Engineer: The target is a phosphohistidine phosphatase from Nocardioidaceae, possibly just one domain of it, and the design is a 72-residue minibinder.

Target sequence: MSPTRDLVLLRHGKSDWSTGTTDRERPIGGRGRRQAAEAGAWLAAHGPRLDLALVSPAVRASTTWDLAAAHLAAPPPPVPHERVYTFDAGHLAALVADLADEHHAVVVVGHDPGLTDLASTLAGTDVEMPTSALAWLSWEGGWDDVHVHARFGSATLRAAGRPPGAPDLRA

Starting design: QLKKGPLLKFEVEIDGHTLTVYVRQDGDKLQVWVQFPDGLTSGQVPVDRQLTDAEQKAIARAKAAEWLKEIQ

In silico complex, binder last:
């Protein structure tokens, strides 16, 4: 029996484009904070039961997860992970391929354009991921099958978008 | 009406650094992302016409050079 793998990609909330801080320290703004909480509420109502959260060390990503996680009944603690601090979908796919088999439902909180590219290649169709958007992809098998699914666009896209406007989803 | 184009990815050499640069026109904005060895920087540039791939890359290269100076 092949286990189901659930991968949730969560783009950090909208930040201020002005300067004065390092990239790692750039915060999200009020809209970004509100939308991160809305993504968390959506995940609580409709999403998979997450057992691992890999979070970019950028403040905008860690804040996004903290706000979303507040809505979850049993949120996994965030694991800051330098490999999530990247614009590259290939780096993210390699990270996903390395996930331990004990994990079944993992959220990665990171950055565009890498998140959108990974979601689109896994789904085999263009996925729109504005700030605070999520994409939920699933497949049967191992985490290292992410490479097969990215090559063939064969993962199941269960949801994509920015709540509350996310597409209708089946449990 | 200005359109959203495809994401372009290329590498540049500036002052001995190899940087990965991403650029995409989205309507009246040119989105630029630069991955430095030790950080990520992104921004956008207003545009008033549909840019060619070469024009997008040239602007993105110039932004990468500007941002590299700011972190040095």
């Amino acid at each position: 029996m092949s286990p189901t793998r659930d991968l949730v990609l969560l783009r950090h909330g909208k930040s201020d484009w002005s300067t004065g801080t390092t990239d790692r320290e750039r915060p999200i703004g009020g809209r970004g904070r509100r939308q991160a909480a809305e993504a968390g509420a959506w995940l609580a109502a409709h999403g998979p039961r997450l057992d691992l959260a890999l979070v970019s060390p950028a403040v905008r990503a860690s804040t996004t997860w903290d706000l979303a996680a507040a809505h979850l009944a049993a949120p996994p603690p965030p694991v800051p992970h330098e490999r999530v601090y990247t614009f590259d979908a290939g780096h993210l796919a390699a990270l996903v391929a390395d996930l331990a088999d004990e994990h079944h439902a993992v959220v990665v909180v990171g950055h565009d354009p890498g998140l959108t590219d990974l979601a689109s290649t896994l789904a085999g169709t263009d996925v729109e991921m504005p700030t605070s958007a999520l994409a939920w992809l699933s497949w049967e098998g191992g985490w290292d099958d992410v490479h097969v699914h990215a090559r063939f666009g064969s993962a199941t896209l269960r949801a994509a978008g920015r709540p509350p406007g996310a597409p209708d989803l089946r449990a | 009406q200005l359109k959203k184009g495809p994401l372009l990815k290329f590498e540049v050499e500036i002052d001995g650094h190899t940087l990965t640069v991403y650029v995409r026109q989205d309507g009246d904005k040119l989105q630029v992302w630069v991955q430095f060895p030790d950080g990520l920087t992104s921004g956008q540039v207003p545009v008033d016409r549909q840019l060619t791939d070469a024009e997008q890359k040239a602007i993105a290269r110039a932004k990468a050079a500007e941002w590299l100076k700011e972190i040095q």

Where does the binder sit?

Analyst: Against the target's loop residues Y85, T86, F87, D88, H111, D112 and E128, near its helical residues D23, R24, R60, P113 and D117. The site mixes exposed rings with charged side chains. All structures and outcomes here are computed predictions, and none is a laboratory measurement.

Engineer: What does D38E do to the binder?

Analyst: It ranks lower than the starting design. D38, in a binder loop, only grazes the target's R24. Glutamate keeps the charge and adds a methylene, but the mutant has no reliable placement on the target, and so faint an original contact doesn't explain why.

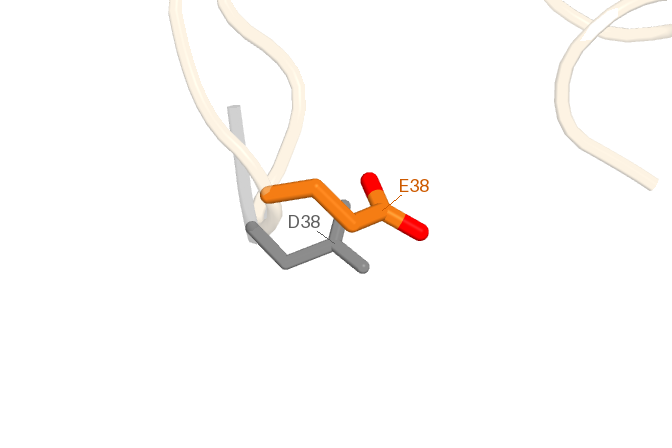
D38E overlaid on the earlier design's pose, with the old side chain gray and the new one orange; target residues, blue in these close-ups, are too distant to be drawn here. In every panel, a dashed line is a polar contact in that particular model; the text goes by what most predictions agree on, which may be fewer bonds.

Engineer: And Q35E?

Analyst: A predicted loss. The binder's loop residue Q35 rests against the target's T86 and hydrogen bonds to both T86 and the backbone of F87. With glutamate, the docking becomes uncertain. It has nearly the same shape but cannot donate a hydrogen bond, and it brings negative charge near the target's D88. Either could matter.

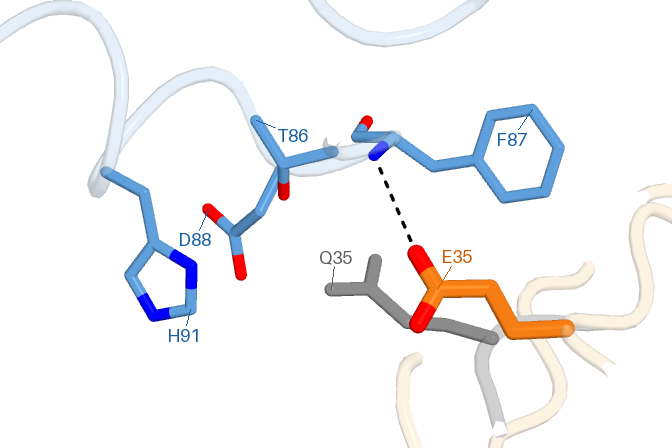
Q35E with the target's T86, F87, D88 and H91.

Engineer: How does Y22E fare?

Analyst: It is expected to be a much weaker binder. From the binder's second strand, Y22 lays its ring against the target's F87 and P113 and hydrogen bonds to D88. The model cannot place the mutant with confidence. Glutamate probably fails twice over, removing the ring and facing an aspartate with a like charge.

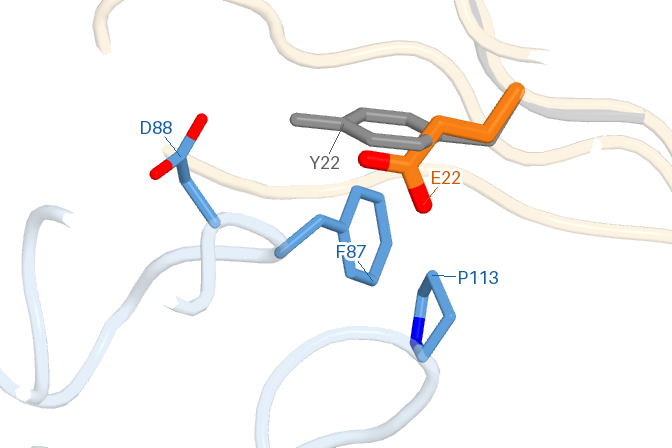
Y22E overlaid on the earlier design's pose, with the target's F87, D88 and P113.

Engineer: What about G39M?

Analyst: It ranks about level with the starting design, which remains the current lead. The binder's loop glycine skims the target's Y85. Methionine brushes both D23 and Y85, and the backbone of the binder's L40 gains a hydrogen bond to Y85. There seems to be room for a side chain, though this one finds little to grip.

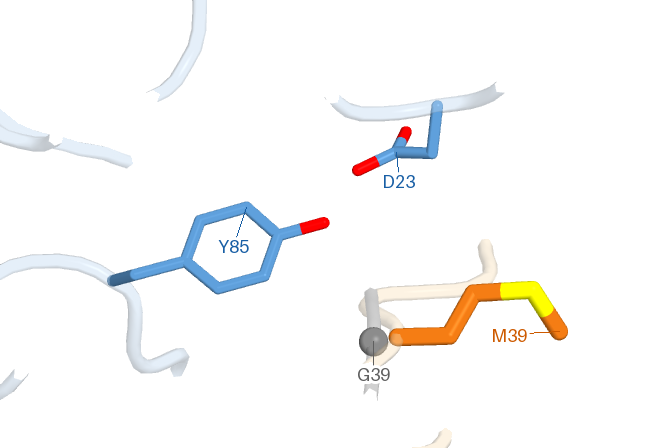
G39M with the target's D23 and Y85.

Engineer: How does K4R compare?

Analyst: It scores below the current lead. K4, in a loop near the binder's N terminus, forms a salt bridge with the target's E128. Arginine could do the same in principle, yet no dependable pose emerges. Its broader tip may fit less well, but the contacts don't settle that.

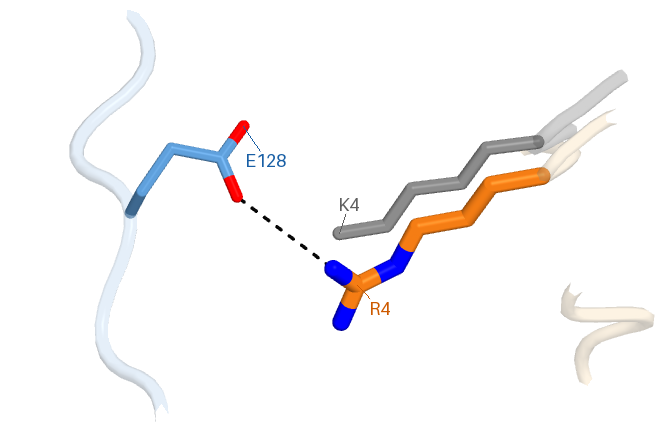
K4R with the target's E128.

Engineer: What happens with Q35W?

Analyst: It is far less likely to bind, by the model. Tryptophan replaces the slim amide that hydrogen bonds to the target's T86 and F87 backbone, and the binding mode is left unresolved. A rigid double ring probably cannot reproduce that polar geometry.

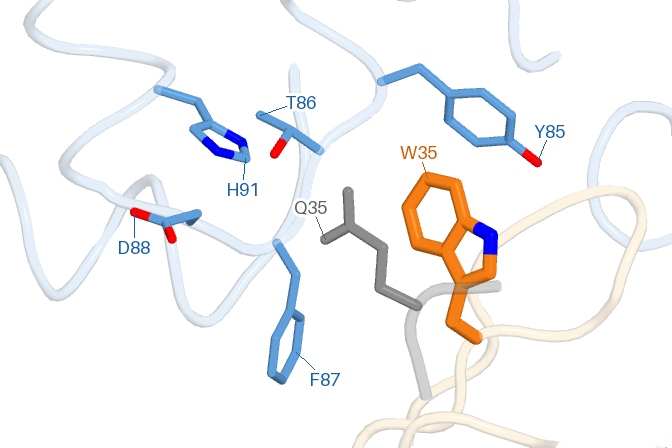
Q35W with the target's Y85, T86, F87, D88 and H91.

Engineer: And L40R?

Analyst: A large predicted loss. The binder's loop residue L40 nestles among the target's Y85, T86, F87 and H111, while the arginine mutant has no convincing pose. That ring-lined spot plausibly suits a compact hydrocarbon better than a long side chain whose charge is costly to remove from water.

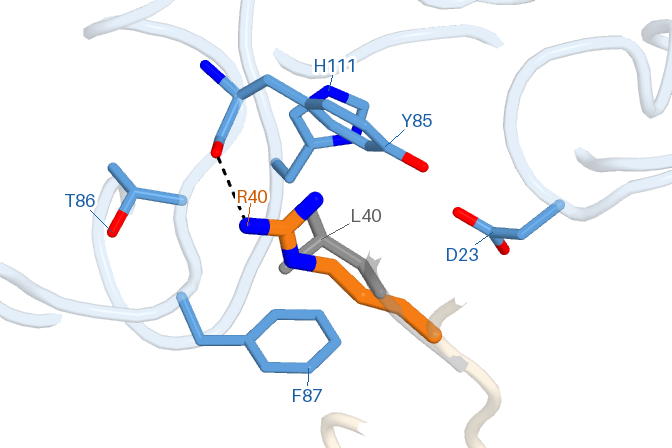
L40R with the target's D23, Y85, T86, F87 and H111.

Engineer: What does S42T give?

Analyst: It ranks lower. S42, on the binder's fourth strand, makes only glancing contact with the target's W17 and F87. Threonine retains the hydroxyl and adds a methyl, and the model is unsure where the mutant sits. These light contacts offer no clear cause.

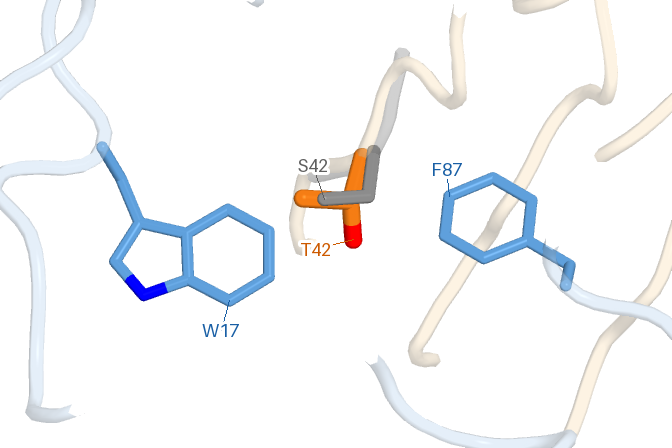
S42T overlaid on the earlier design's pose, with the target's W17 and F87.

Engineer: How about L40T?

Analyst: It scores far below the current lead. Leucine's packing against the target's Y85, T86, F87 and H111 gives way to an uncertain pose. Threonine is shorter and more polar, so it likely leaves that space underfilled. Since it is neutral, charge cannot be the only problem at this position.

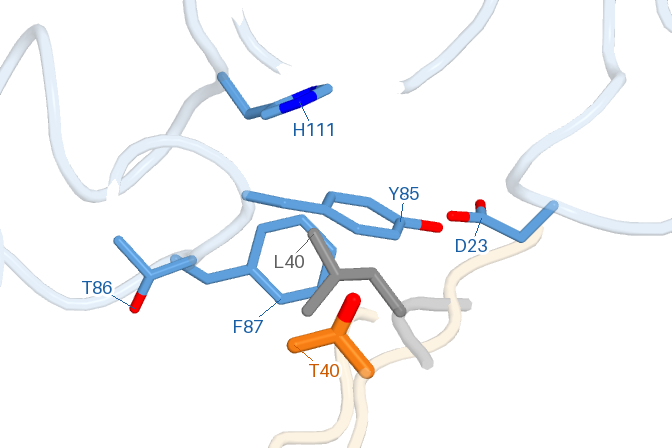
L40T with the target's D23, Y85, T86, F87 and H111.

Engineer: What comes of T41P?

Analyst: A predicted gain, and this mutant becomes the current lead. Threonine and proline both just brush the target's D23 and F87, so the residue's own contacts don't explain it. Proline restricts the backbone and may steady the binder loop carrying L40, whose backbone hydrogen bonds to the target's D23 in this design.

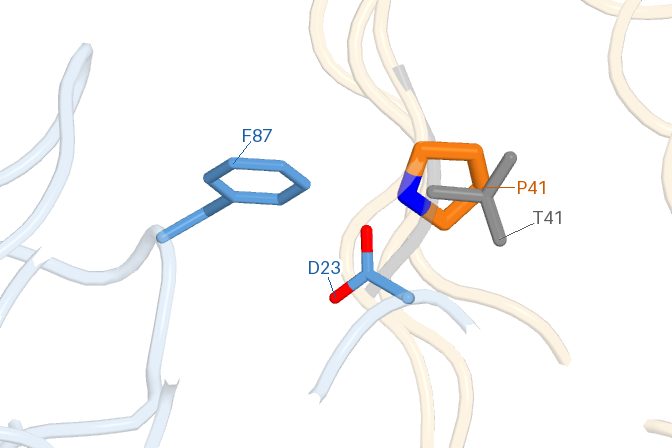
T41P with the target's D23 and F87.

Engineer: With P41 in place, what does L40K do?

Analyst: It ranks far lower. L40 has that backbone bond to the target's D23 as well as its packing on Y85, T86, F87 and H111. With lysine, the model finds no trustworthy arrangement. Its flexible, charged side chain probably fills the nonpolar space poorly, even with an aspartate nearby.

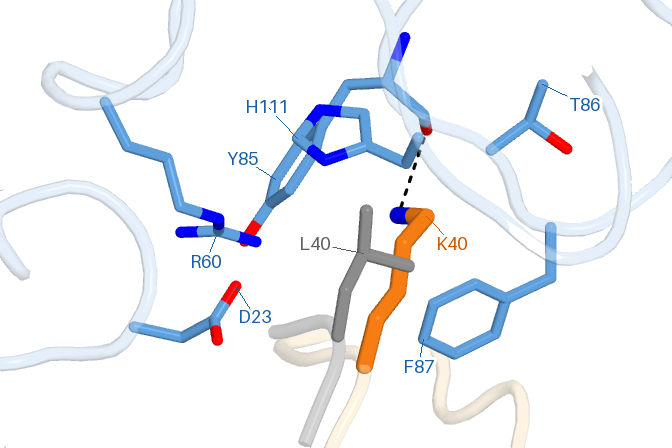
L40K with the target's D23, R60, Y85, T86, F87 and H111.

Engineer: And G39S?

Analyst: It is expected to be a stronger binder, so the current lead now carries T41P/G39S. Where glycine only skims the target's D23 and Y85, serine packs against D23 and hydrogen bonds to Y85 through backbone. Its binder neighbors engage too: D38 forms a salt bridge with the target's R24, P37 makes a backbone hydrogen bond to R24, and Q35 bonds to the backbone of Y85. The binder's Y22 does lose its packing on the target's P113.

A small side chain may settle the loop against the target. Methionine makes no difference to the ranking here, so merely replacing glycine may not be enough, although that mutant also lacks P41.

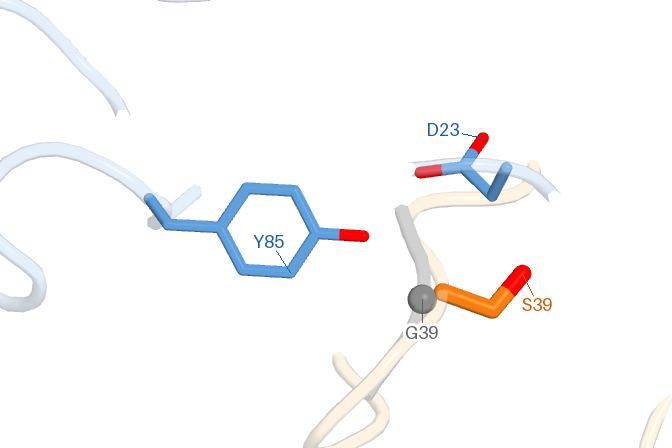
G39S with the target's D23 and Y85.

Engineer: Where does L40V land?

Analyst: Far below the current lead in the predictions. In the lead, L40 packs against the target's Y85, F87 and H111 and keeps its backbone bond to D23. The valine mutant cannot be positioned reliably. Valine is nonpolar but a carbon shorter, which suggests that reach matters too.

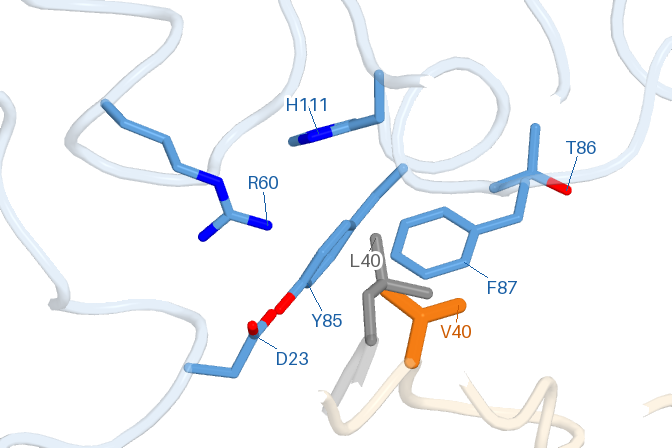
L40V with the target's D23, R60, Y85, T86, F87 and H111.

Engineer: And L40I?

Analyst: It is much less likely to bind, by the model, and no firm pose replaces leucine's fit against the target's Y85, F87 and H111. Isoleucine has the same atoms but branches next to the backbone, as valine and threonine do. Taken with arginine and lysine, this suggests the spot needs both leucine's nonpolar character and its forked tip.

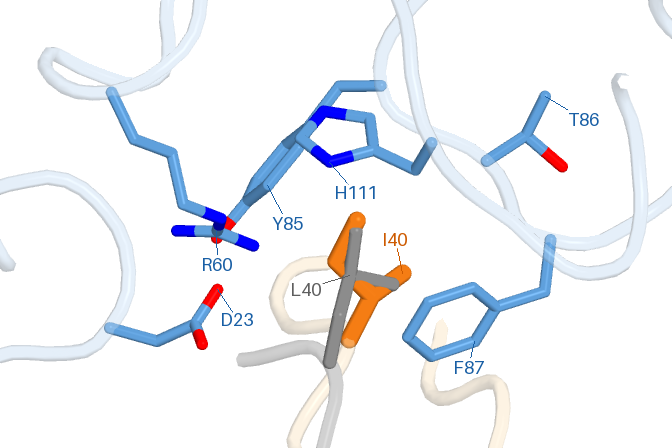
L40I with the target's D23, R60, Y85, T86, F87 and H111.

Engineer: What is the effect of D38G?

Analyst: A predicted loss. Glycine keeps the backbone hydrogen bond to the target's Y85 but gives up the salt bridge with R24. The binder also loses P37's bond to R24, S39's packing on D23 and L7's packing on D117, though Y22 regains P113. Aspartate appears to help hold this loop in place. Glutamate also ranks lower, in the starting design, so length may count along with charge.

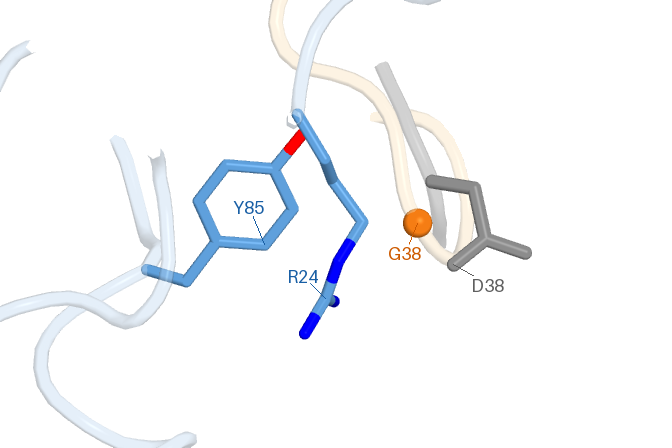
D38G with the target's R24 and Y85.

Engineer: What about V21A?

Analyst: It scores above the current lead and takes its place, giving T41P/G39S/V21A. Neither valine nor alanine at this position on the binder's second strand has a lasting contact with the target. Next door, however, Y22 recovers its packing on the target's P113. The effect is presumably indirect, perhaps a small adjustment of the strand that seats the tyrosine better.

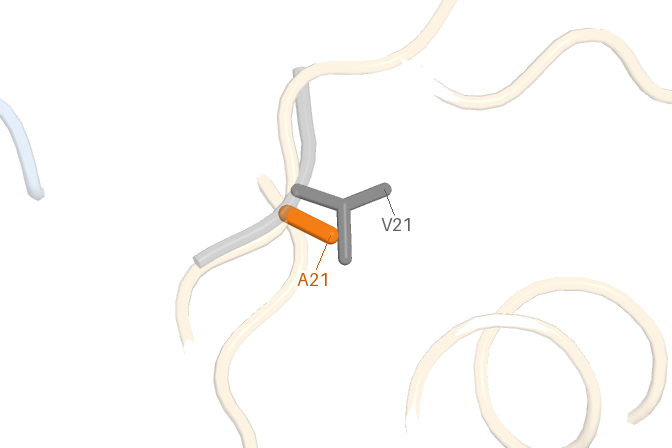
V21A, with no target residue near enough to be drawn.

Engineer: How does Q35Y do?

Analyst: It ranks far lower. Glutamine's hydrogen bond to the target's F87 backbone disappears, while tyrosine hydrogen bonds to T86 and H91 and packs against T86, F87 and H91. The binder's W33 picks up the target's D112, but L7 loses D117 and Y22 loses its packing on D88. The new contacts evidently don't compensate. Glutamate, tryptophan and tyrosine may all fall short because none reproduces the amide's bond to the target backbone.

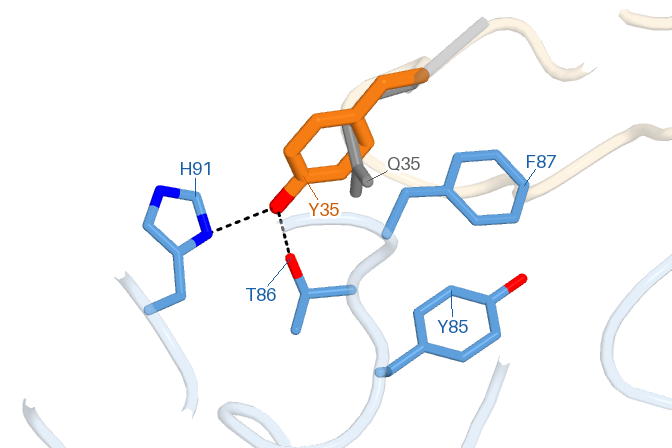
Q35Y with the target's Y85, T86, F87 and H91.

Engineer: Which design comes out best overall?

Analyst: The one carrying V21A/G39S/T41P. It ranks far above the starting design, and its predicted interface is confident.

Final design: QLKKGPLLKFEVEIDGHTLTAYVRQDGDKLQVWVQFPDSLPSGQVPVDRQLTDAEQKAIARAKAAEWLKEIQ

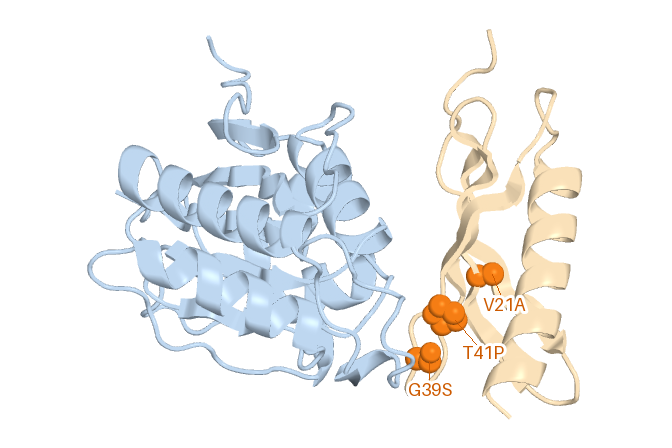
The final complex, with the target pale blue, the binder pale orange and the side chains changed from the start as orange spheres.

Engineer: So what does this target want from a binder?

Analyst: The predictions favor leucine at binder position 40, fitted among the target's Y85, T86, F87 and H111. They favor tyrosine at 22, covering F87 and P113 while hydrogen bonding to D88, and glutamine at 35, reaching the F87 backbone. Around these, the binder's D38 pairs with the target's R24 and K4 with E128. Small serine at 39, proline at 41 and alanine at 21 each bring a predicted gain, possibly by positioning their neighbors. The binder's W33 and L7 add packing on the target's P113, and K9 pairs with D88, but those three are untested by mutation.

The model disfavors charged, shorter or beta-branched residues at 40, an acid at 22 or 35, large rings at 35 and glycine at 38. Even the conservative D38E, K4R and S42T rank lower, so similar chemistry is no assurance of a similar fit.